Scientist: A loop tryptophan, flanked by lysines and arginines, marks this site on the archaeal protein translation factor SUI1 homolog. The binder is an antibody Fv, with heavy (HC) and light (LC) chains each numbered sequentially.

The target is MFDVKLPGEFLEIEKELEKAEEKIKVRIEKRKWGRVVTIIEGIQSDPKKVASYLKSRLGCGGSVKEGYILLQGDHRKRIKKLLADCGYREEQIEVF

The starting binder is VH: EVQLVESGGGLVKPGGSLKLSCTASGFTFSSYNMSWVRQTPEKRLEWVAFINYVGDEKYYPDTVKGRFTISRDNAENTLYLQMSSLKSEDTAIYYCARFNKDSFDYWGLGTTLTVSS VL: DIQMTQSPSSLSASLGGRVTITCKASQDVDDLLAWYQHKPGKGPRLLIHYADTLEPGIPSRFSGSGSGRDYSFSISNLEPEDVATYYCLQDGDAMSFGAGTKLELK

Predicted starting complex, target first:
């Protein structure tokens, strides 16, 4: 006889495995009026939580869009460190 | 402390010209996009010009396009608004404003332009 | 150009009360909407940016909400220093301001 995992614990492990396979791409785009935005693609595990953390730490506006996180400003310099705070490994993250 | 100080306002006849200045201190001026915004006698706020941090992109609403020119001197930490062909509807308090990512986060106290016969 | 319809144009409220001001855009502004406080003899003061994000140093009794074309701004626990004119601004595609709301205390 061995341990029986509760349904909630099984779902949590499955979510962590899926998160570890995510491939994150970070780029900037030019917007109207000389603005730039940072686009983060590939976050599928709770992107609203990740976006909330990034906005707070970077002091910027931003939103979760279909398929990506948008942040106001150019955040390429700090983004790897902040995504690591969210549990992503550096090898999962490509900054263009 | 961020400070923006406008100057150069005054009384001008219709058709005249005037140049406004805004001196910035307390931040790295050359790192920020800048704008001029005016408040009319009716208490409306109107955007009049926007310039990127290097000074090579400039934007205007149709109401002032061709008459107003925004410029900057990053070595002197100064923003300018050259106004020509002035009309009575240009009468306003003109504010210098700093743009930071998605909003104007610091404004000056304004300088007043009156265009009257 | 994007038109911003701000209402009401003026309002009176009691100390400690709550007020709500709205701005409706003529098209989707993608949360690129800010709220400003303006007092005579001073420059406008940024309160809220990106629809709902409180500017550092602004008391939490100020709040913003909304999306798309419909945005709201509220002040709770009104204080005497809140007497001012308030403006919304969309800054995503050209810049356009609401007409303003003059707040007075009863």
């Amino acid at each position: 006889m061995f341990d029986v995992k509760l349904p909630g614990e099984f779902l949590e492990i499955e979510k962590e495995l899926e998160k570890a396979e995510e491939k994150i791409k970070v780029r900037i785009e030019k917007r109207k009026w000389g603005r730039v935005v940072t686009i983060i693609e590939g976050i599928q595990s709770d992107p609203k939580k990740v976006a909330s953390y990034l906005k707070s730490r970077l002091g910027c506006g931003g939103s979760v869009k279909e398929g990506y996180i948008l942040l106001q400003g150019d955040h390429r310099k700090r983004i790897k460190k902040l995504l690591a705070d969210c549990g992503y490994r550096e090898e999962q993250i490509e900054v263009f | 402390e961020v400070q923006l100080v406008e100057s150069g306002g005054g009384l001008v006849k219709p058709g005249g010209s005037l140049k406004l200045s805004c001196t910035a201190s307390g931040f790295t001026f050359s790192s920020y996009n800048m704008s001029w915004v005016r408040q009319t006698p009716e208490k409306r706020l109107e955007w009049v010009a926007f310039i990127n941090y290097v000074g090579d992109e400039k934007y205007y609403p149709d109401t002032v396009k061709g008459r107003f020119t925004i410029s900057r001197d990053n070595a002197e930490n100064t923003l300018y608004l050259q106004m020509s062909s002035l009309k009575s509807e240009d009468t306003a308090i003109y504010y210098c404003a700093r743009f930071n990512k998605d909003s104007f986060d610091y404004w000056g106290l304004g300088t007043t332009l009156t265009v009257s016969s | 150009d994007i038109q911003m319809t701000q209402s009401p144009s003026s309002l009176s409220a009691s100390l400690g009360g709550r007020v709500t001001i709205t701005c409706k855009a003529s098209q989707d502004v993608d949360d690129l909407l800010a709220w400003y406080q303006h007092k005579p003899g001073k420059g406008p003061r940024l309160l809220i940016h990106y629809a709902d994000t409180l500017e550092p140093g602004i008391p939490s009794r100020f709040s913003g909400s909304g999306s798309g074309r419909d945005y709201s701004f509220s002040i709770s626990n009104l204080e005497p220093e809140d007497v001012a004119t308030y403006y919304c601004l969309q800054d995503g595609d050209a810049m356009s301001f609401g007409a303003g709301t003059k707040l007075e205390l009863k």

Colleague: Every structure and binding effect here is inferred by computation, not observed. That tryptophan, target W33, initially rests against HC W47, F50 and Y59 and LC A94.

Scientist: The first step makes LC D30E and LC Y50R. D30 forms a salt bridge with target K65, while Y50 lies against target G61, G62 and Q72 and hydrogen-bonds to S63. What happens?

Colleague: Predicted affinity rises, and this becomes the parent sequence. E30 keeps the bridge and reaches target S63, L70 and Q72, while R50 hydrogen-bonds to target G59's backbone. The pose shifts, trading some HC contacts for salt bridges from LC D28 to target K65 and LC D31 to target K55. Better charge pairing may explain the gain.

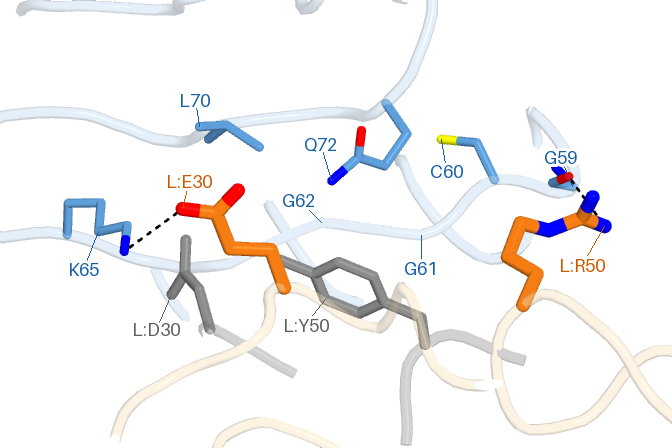
LC Y50R and D30E near target G59, K65 and Q72, with old side chains gray, new ones orange and target residues blue. Dashes in these pictures mark polar contacts in a single prediction; some don't hold up in repeat predictions, and the text doesn't count them.

Scientist: What about HC Y59P with LC D93N? Y59 now lies against target K32 and W33, which D93 only grazes.

Colleague: The pair is predicted to be damaging. P59 retains W33 but loses K32, and N93 makes only glancing contact. Losing an aromatic face, or an acid near lysine, could be responsible.

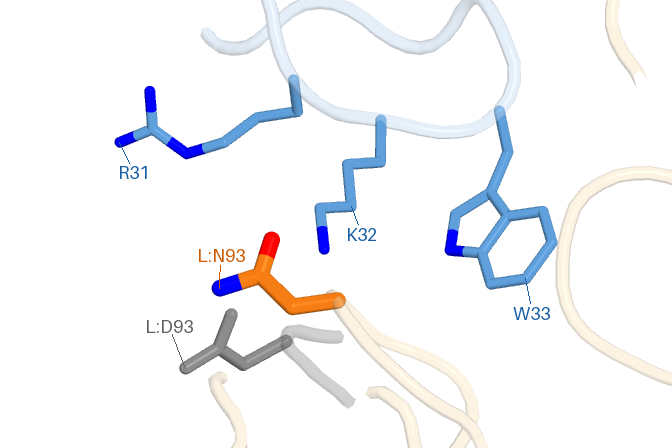
LC D93N beside target R31, K32 and W33.

Scientist: And LC L32F with LC R50Y? L32 touches target R35 and Q72, and R50 holds target G59 through G61.

Colleague: Predicted affinity falls sharply. F32 adds target R31 and V37, but Y50 touches only Q72, and the pose moves, pulling LC E30 off target S63. The new contacts apparently cannot replace the old.

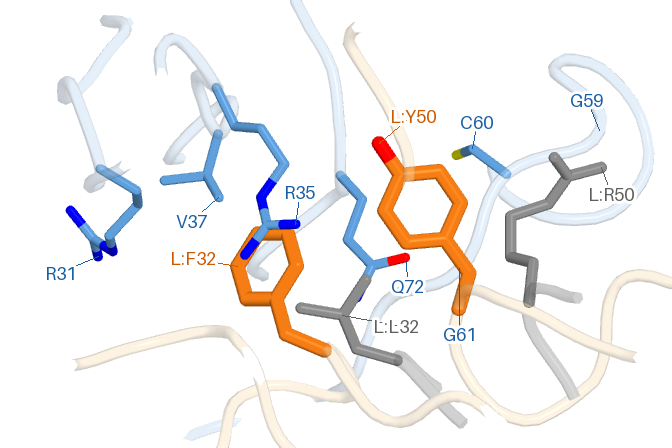
LC R50Y and L32F with target R35, G59 and Q72.

Scientist: Take LC D28V and LC D31R. D28 engages target S63 and K65, while D31 pairs with target K55 and hydrogen-bonds to G62's backbone.

Colleague: These are predicted to be severely damaging. No reliable pose emerges, so new contacts are unknown. Removing two acids and introducing a positive charge near lysines probably undermines the attraction.

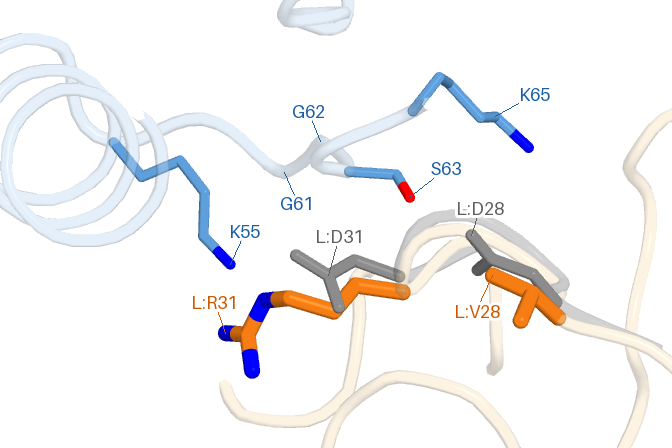
LC D31R and D28V laid onto the parent's pose, near target K55, S63 and K65.

Scientist: How about HC F99I with HC D102W? F99 touches target W33, and D102 has no lasting contact.

Colleague: Predicted affinity falls. W102 reaches target R35, but I99 loses W33, and LC E30 loses its backbone hydrogen bond to target Q72. The smaller isoleucine may leave W33 less enclosed.

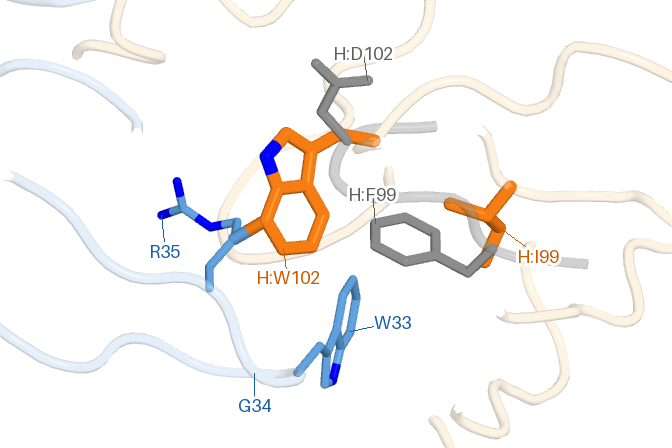
HC D102W and F99I near target W33 and R35.

Scientist: Suppose we make HC F50S and LC R50S. The phenylalanine meets target W33, and the arginine meets target G59 through G61.

Colleague: That is predicted to be damaging. HC S50 still touches W33, presumably with less surface, while LC S50 seems too short to reach the target.

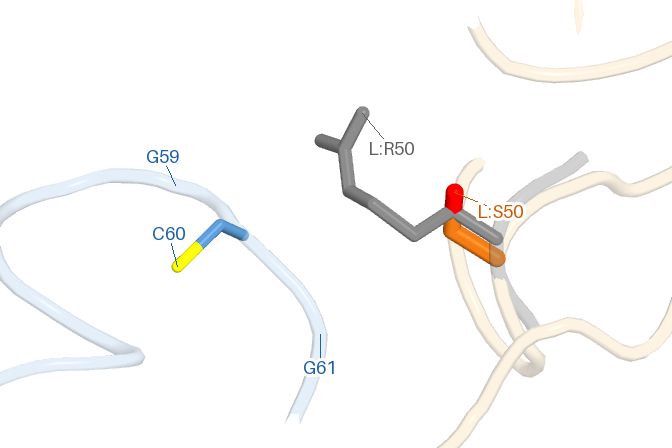
LC R50S beside target G59, C60 and G61.

Scientist: What if HC F99H accompanies LC R50Y, changing the neighbors of target W33 and G59?

Colleague: Predicted affinity falls steeply. Y50 keeps the arginine's contacts and adds target Q72, but H99 only brushes target R35. The pose shifts, separating HC F50 from W33 and LC D28 from target S63, which may be the cost. Both returns to tyrosine accompany a shifted pose, though neither isolates it.

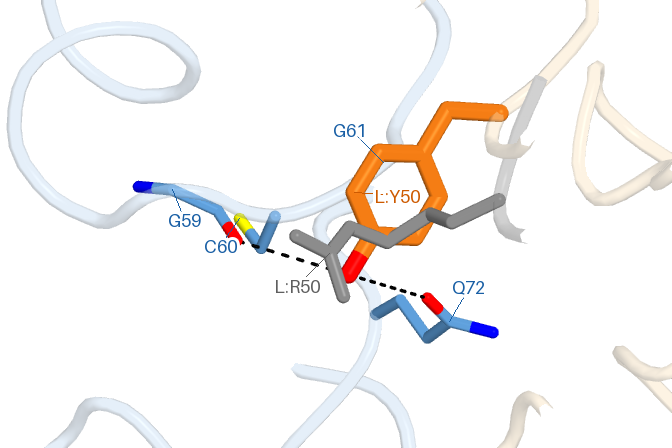
LC R50Y with target G59, C60, G61 and Q72.

Scientist: Consider LC D91W and LC A94D. D91's backbone hydrogen-bonds to target W33, and A94 now has no stable partner.

Colleague: The pair is predicted to be advantageous and enters the parent sequence. W91 keeps that bond and lays its rings against target W33 and R35, while D94 only skims W33. Aromatic rings suit both tryptophan and arginine, so W91 is the likelier contributor.

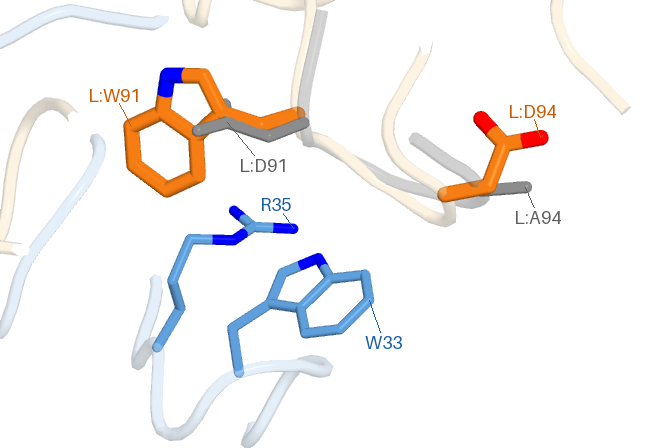
LC D91W and A94D beside target W33 and R35.

Scientist: What do HC F50L and HC Y59R do? Both old rings touch target W33, and Y59 also touches K32.

Colleague: Predicted affinity falls. Both replacements still meet W33, but HC W47 and LC M95 lose it, and LC W91 loses its hydrogen bond. R59 also brings positive charge near target K32. A looser pocket and repulsion could both matter.

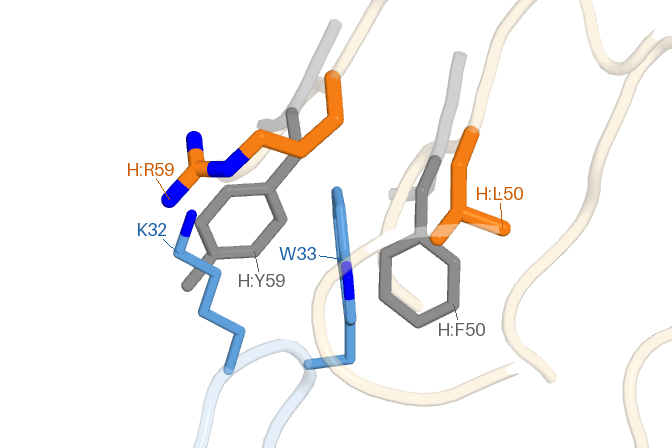
HC Y59R and F50L near target K32 and W33.

Scientist: And LC E30T with LC D94S? E30 bridges to target K65 and touches S63, L70 and Q72, while D94 skims target W33.

Colleague: Together they are predicted to be strongly damaging. T30 hydrogen-bonds to target G62 and Q72 but loses K65, and S94 still skims W33. Neutral hydrogen bonds seemingly cannot compensate for two missing acids.

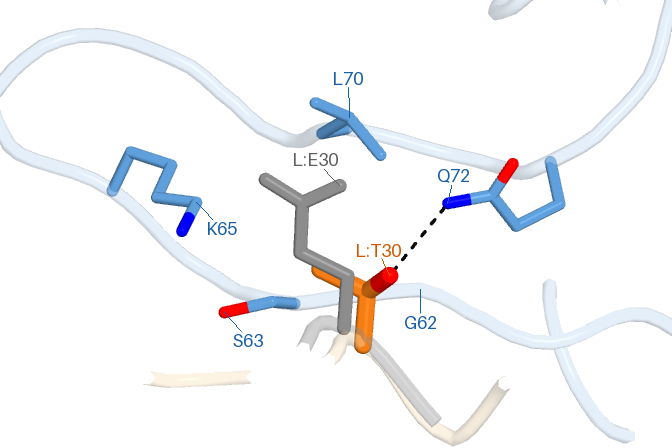
LC E30T among target G62, S63, K65, L70 and Q72.

Scientist: Next come HC Y59E and LC D31E. Y59 touches target K32 and W33, and D31 holds target K55, G61 and G62.

Colleague: Predicted affinity falls a long way. E59 gains a salt bridge to K32 and E31 keeps the one to K55, but the G62 hydrogen bond disappears, and LC D28 and E30 leave target S63. The longer acid may disturb this network, although the lost ring could also count.

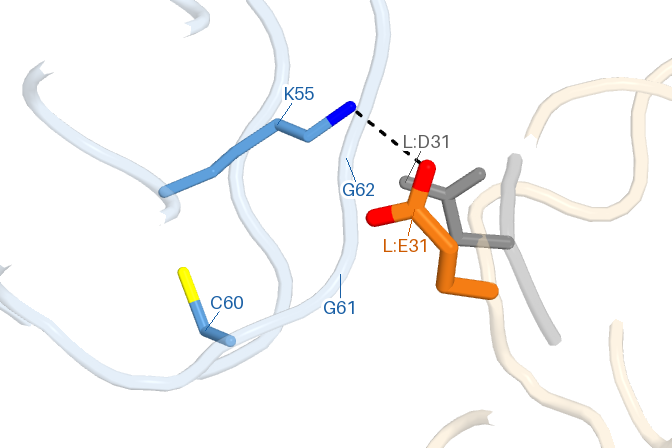
LC D31E beside target K55, G61 and G62.

Scientist: What about HC N52F and LC G92L? N52 has no consistent contact, and G92's backbone hydrogen-bonds to target W33.

Colleague: Predicted affinity rises, so both join the parent sequence. F52 covers target W33 and G34, L92's backbone bonds to target W33 and R35, and LC E30 gains another hydrogen bond to target Q72. Leucine, being less flexible than glycine, may steady its loop.

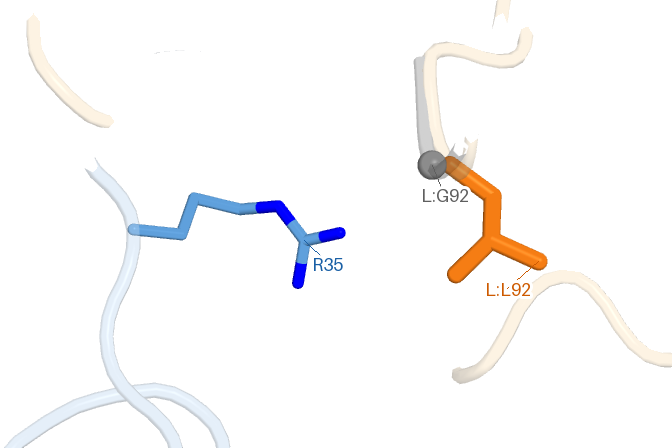
LC G92L beside target R35.

Scientist: Take HC Y59F with LC D28N. Y59 touches target K32 and W33, and D28 engages target S63 and K65.

Colleague: These small changes are predicted to be damaging. F59 keeps both contacts and N28 keeps S63, but D28's salt bridge vanishes, and HC F52 leaves target G34. The missing charge is the likeliest cause.

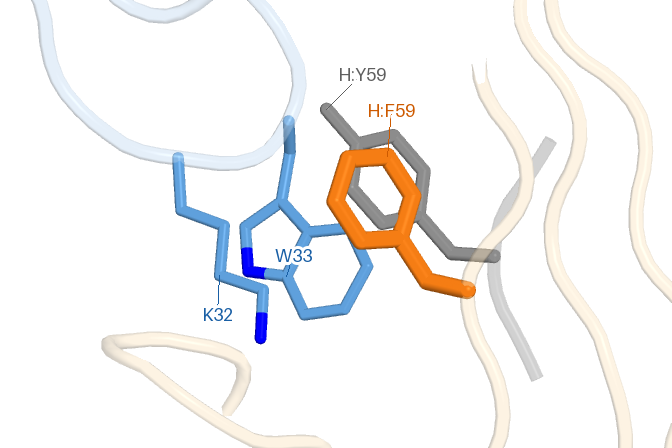
HC Y59F beside target K32 and W33.

Scientist: How do HC F52T and HC K58I fare? F52 covers target W33 and G34, while K58 has no regular contact.

Colleague: They are predicted to be tolerated, with little change, and the parent sequence stands. T52 only grazes those residues and I58 finds no partner, but HC N33 gains a hydrogen bond to target W33's backbone. That may compensate, suggesting the ring at HC 52 is dispensable.

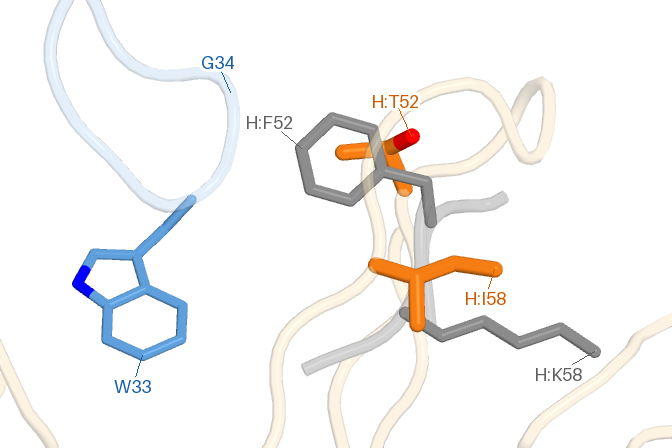
HC F52T and K58I near target W33 and G34.

Scientist: And HC F52S with LC L32R? F52 covers target W33 and G34, and L32 touches target R35 and Q72.

Colleague: Predicted affinity falls dramatically. S52 loses contact, and R32 hydrogen-bonds to Q72 but crowds its positive charge against target R35. Since threonine is tolerated at HC 52, repulsion is the stronger suspect.

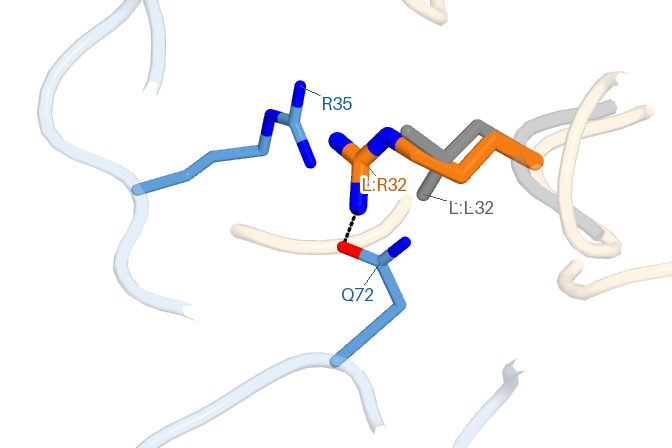
LC L32R beside target R35 and Q72.

Scientist: What of LC D93G and LC D94T? D93's backbone now hydrogen-bonds to target K32, and D94 skims target W33.

Colleague: The replacements are predicted to be damaging. G93 bonds to W33 instead, and T94 brushes both residues. LC L92 loses its W33 bond, and HC Y59 loses K32. Added flexibility and lost negative charge are both plausible reasons.

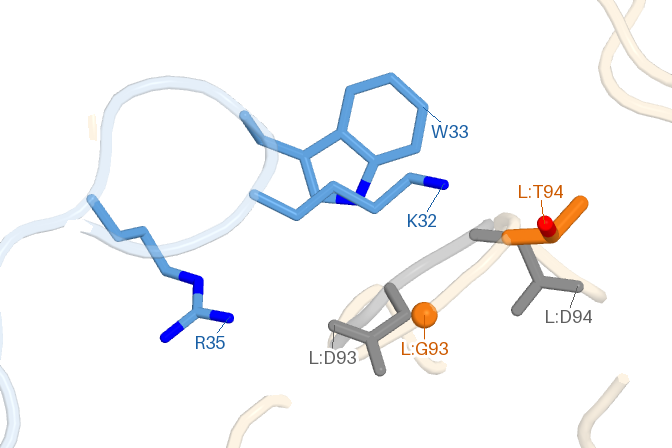
LC D93G and D94T near target K32, W33 and R35.

Scientist: Which design comes out best?

Colleague: The one carrying HC N52F and LC D30E, Y50R, D91W, G92L and A94D. Its modelled interface is confident, and its predicted affinity is far above the starting design's.

Its sequence is VH: EVQLVESGGGLVKPGGSLKLSCTASGFTFSSYNMSWVRQTPEKRLEWVAFIFYVGDEKYYPDTVKGRFTISRDNAENTLYLQMSSLKSEDTAIYYCARFNKDSFDYWGLGTTLTVSS VL: DIQMTQSPSSLSASLGGRVTITCKASQDVEDLLAWYQHKPGKGPRLLIHRADTLEPGIPSRFSGSGSGRDYSFSISNLEPEDVATYYCLQWLDDMSFGAGTKLELK

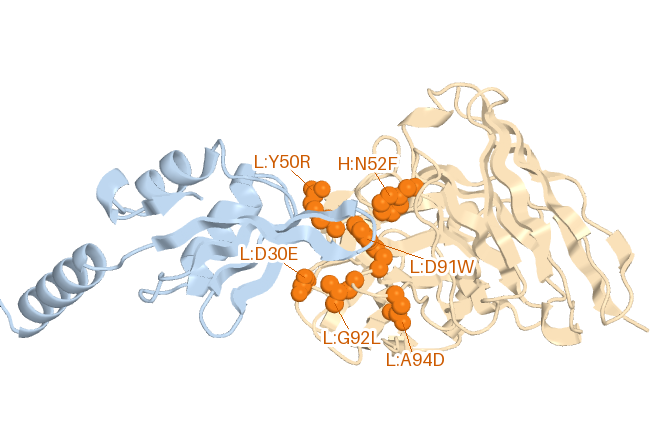
The final complex, with the target pale blue, the binder pale orange and changed side chains as orange spheres.

Scientist: So what does this target want from a binder?

Colleague: Paired replacements leave individual credit uncertain, but the predictions favor aromatic walls around target W33, from HC W47, F50 and Y59 and LC W91, with HC 52 more flexible in its demands. They favor backbone hydrogen bonds from LC 91 through 93 to target K32, W33 and R35. Acids of suitable length, LC D28, E30 and D31, meet target K65 and K55, while LC R50 reaches the backbone of target G59 and LC L32 sits uncharged against target R35. They argue against removing those acids, shrinking the rings at HC 50, 59 or 99, or placing positive charge beside target K32, R35 or K55.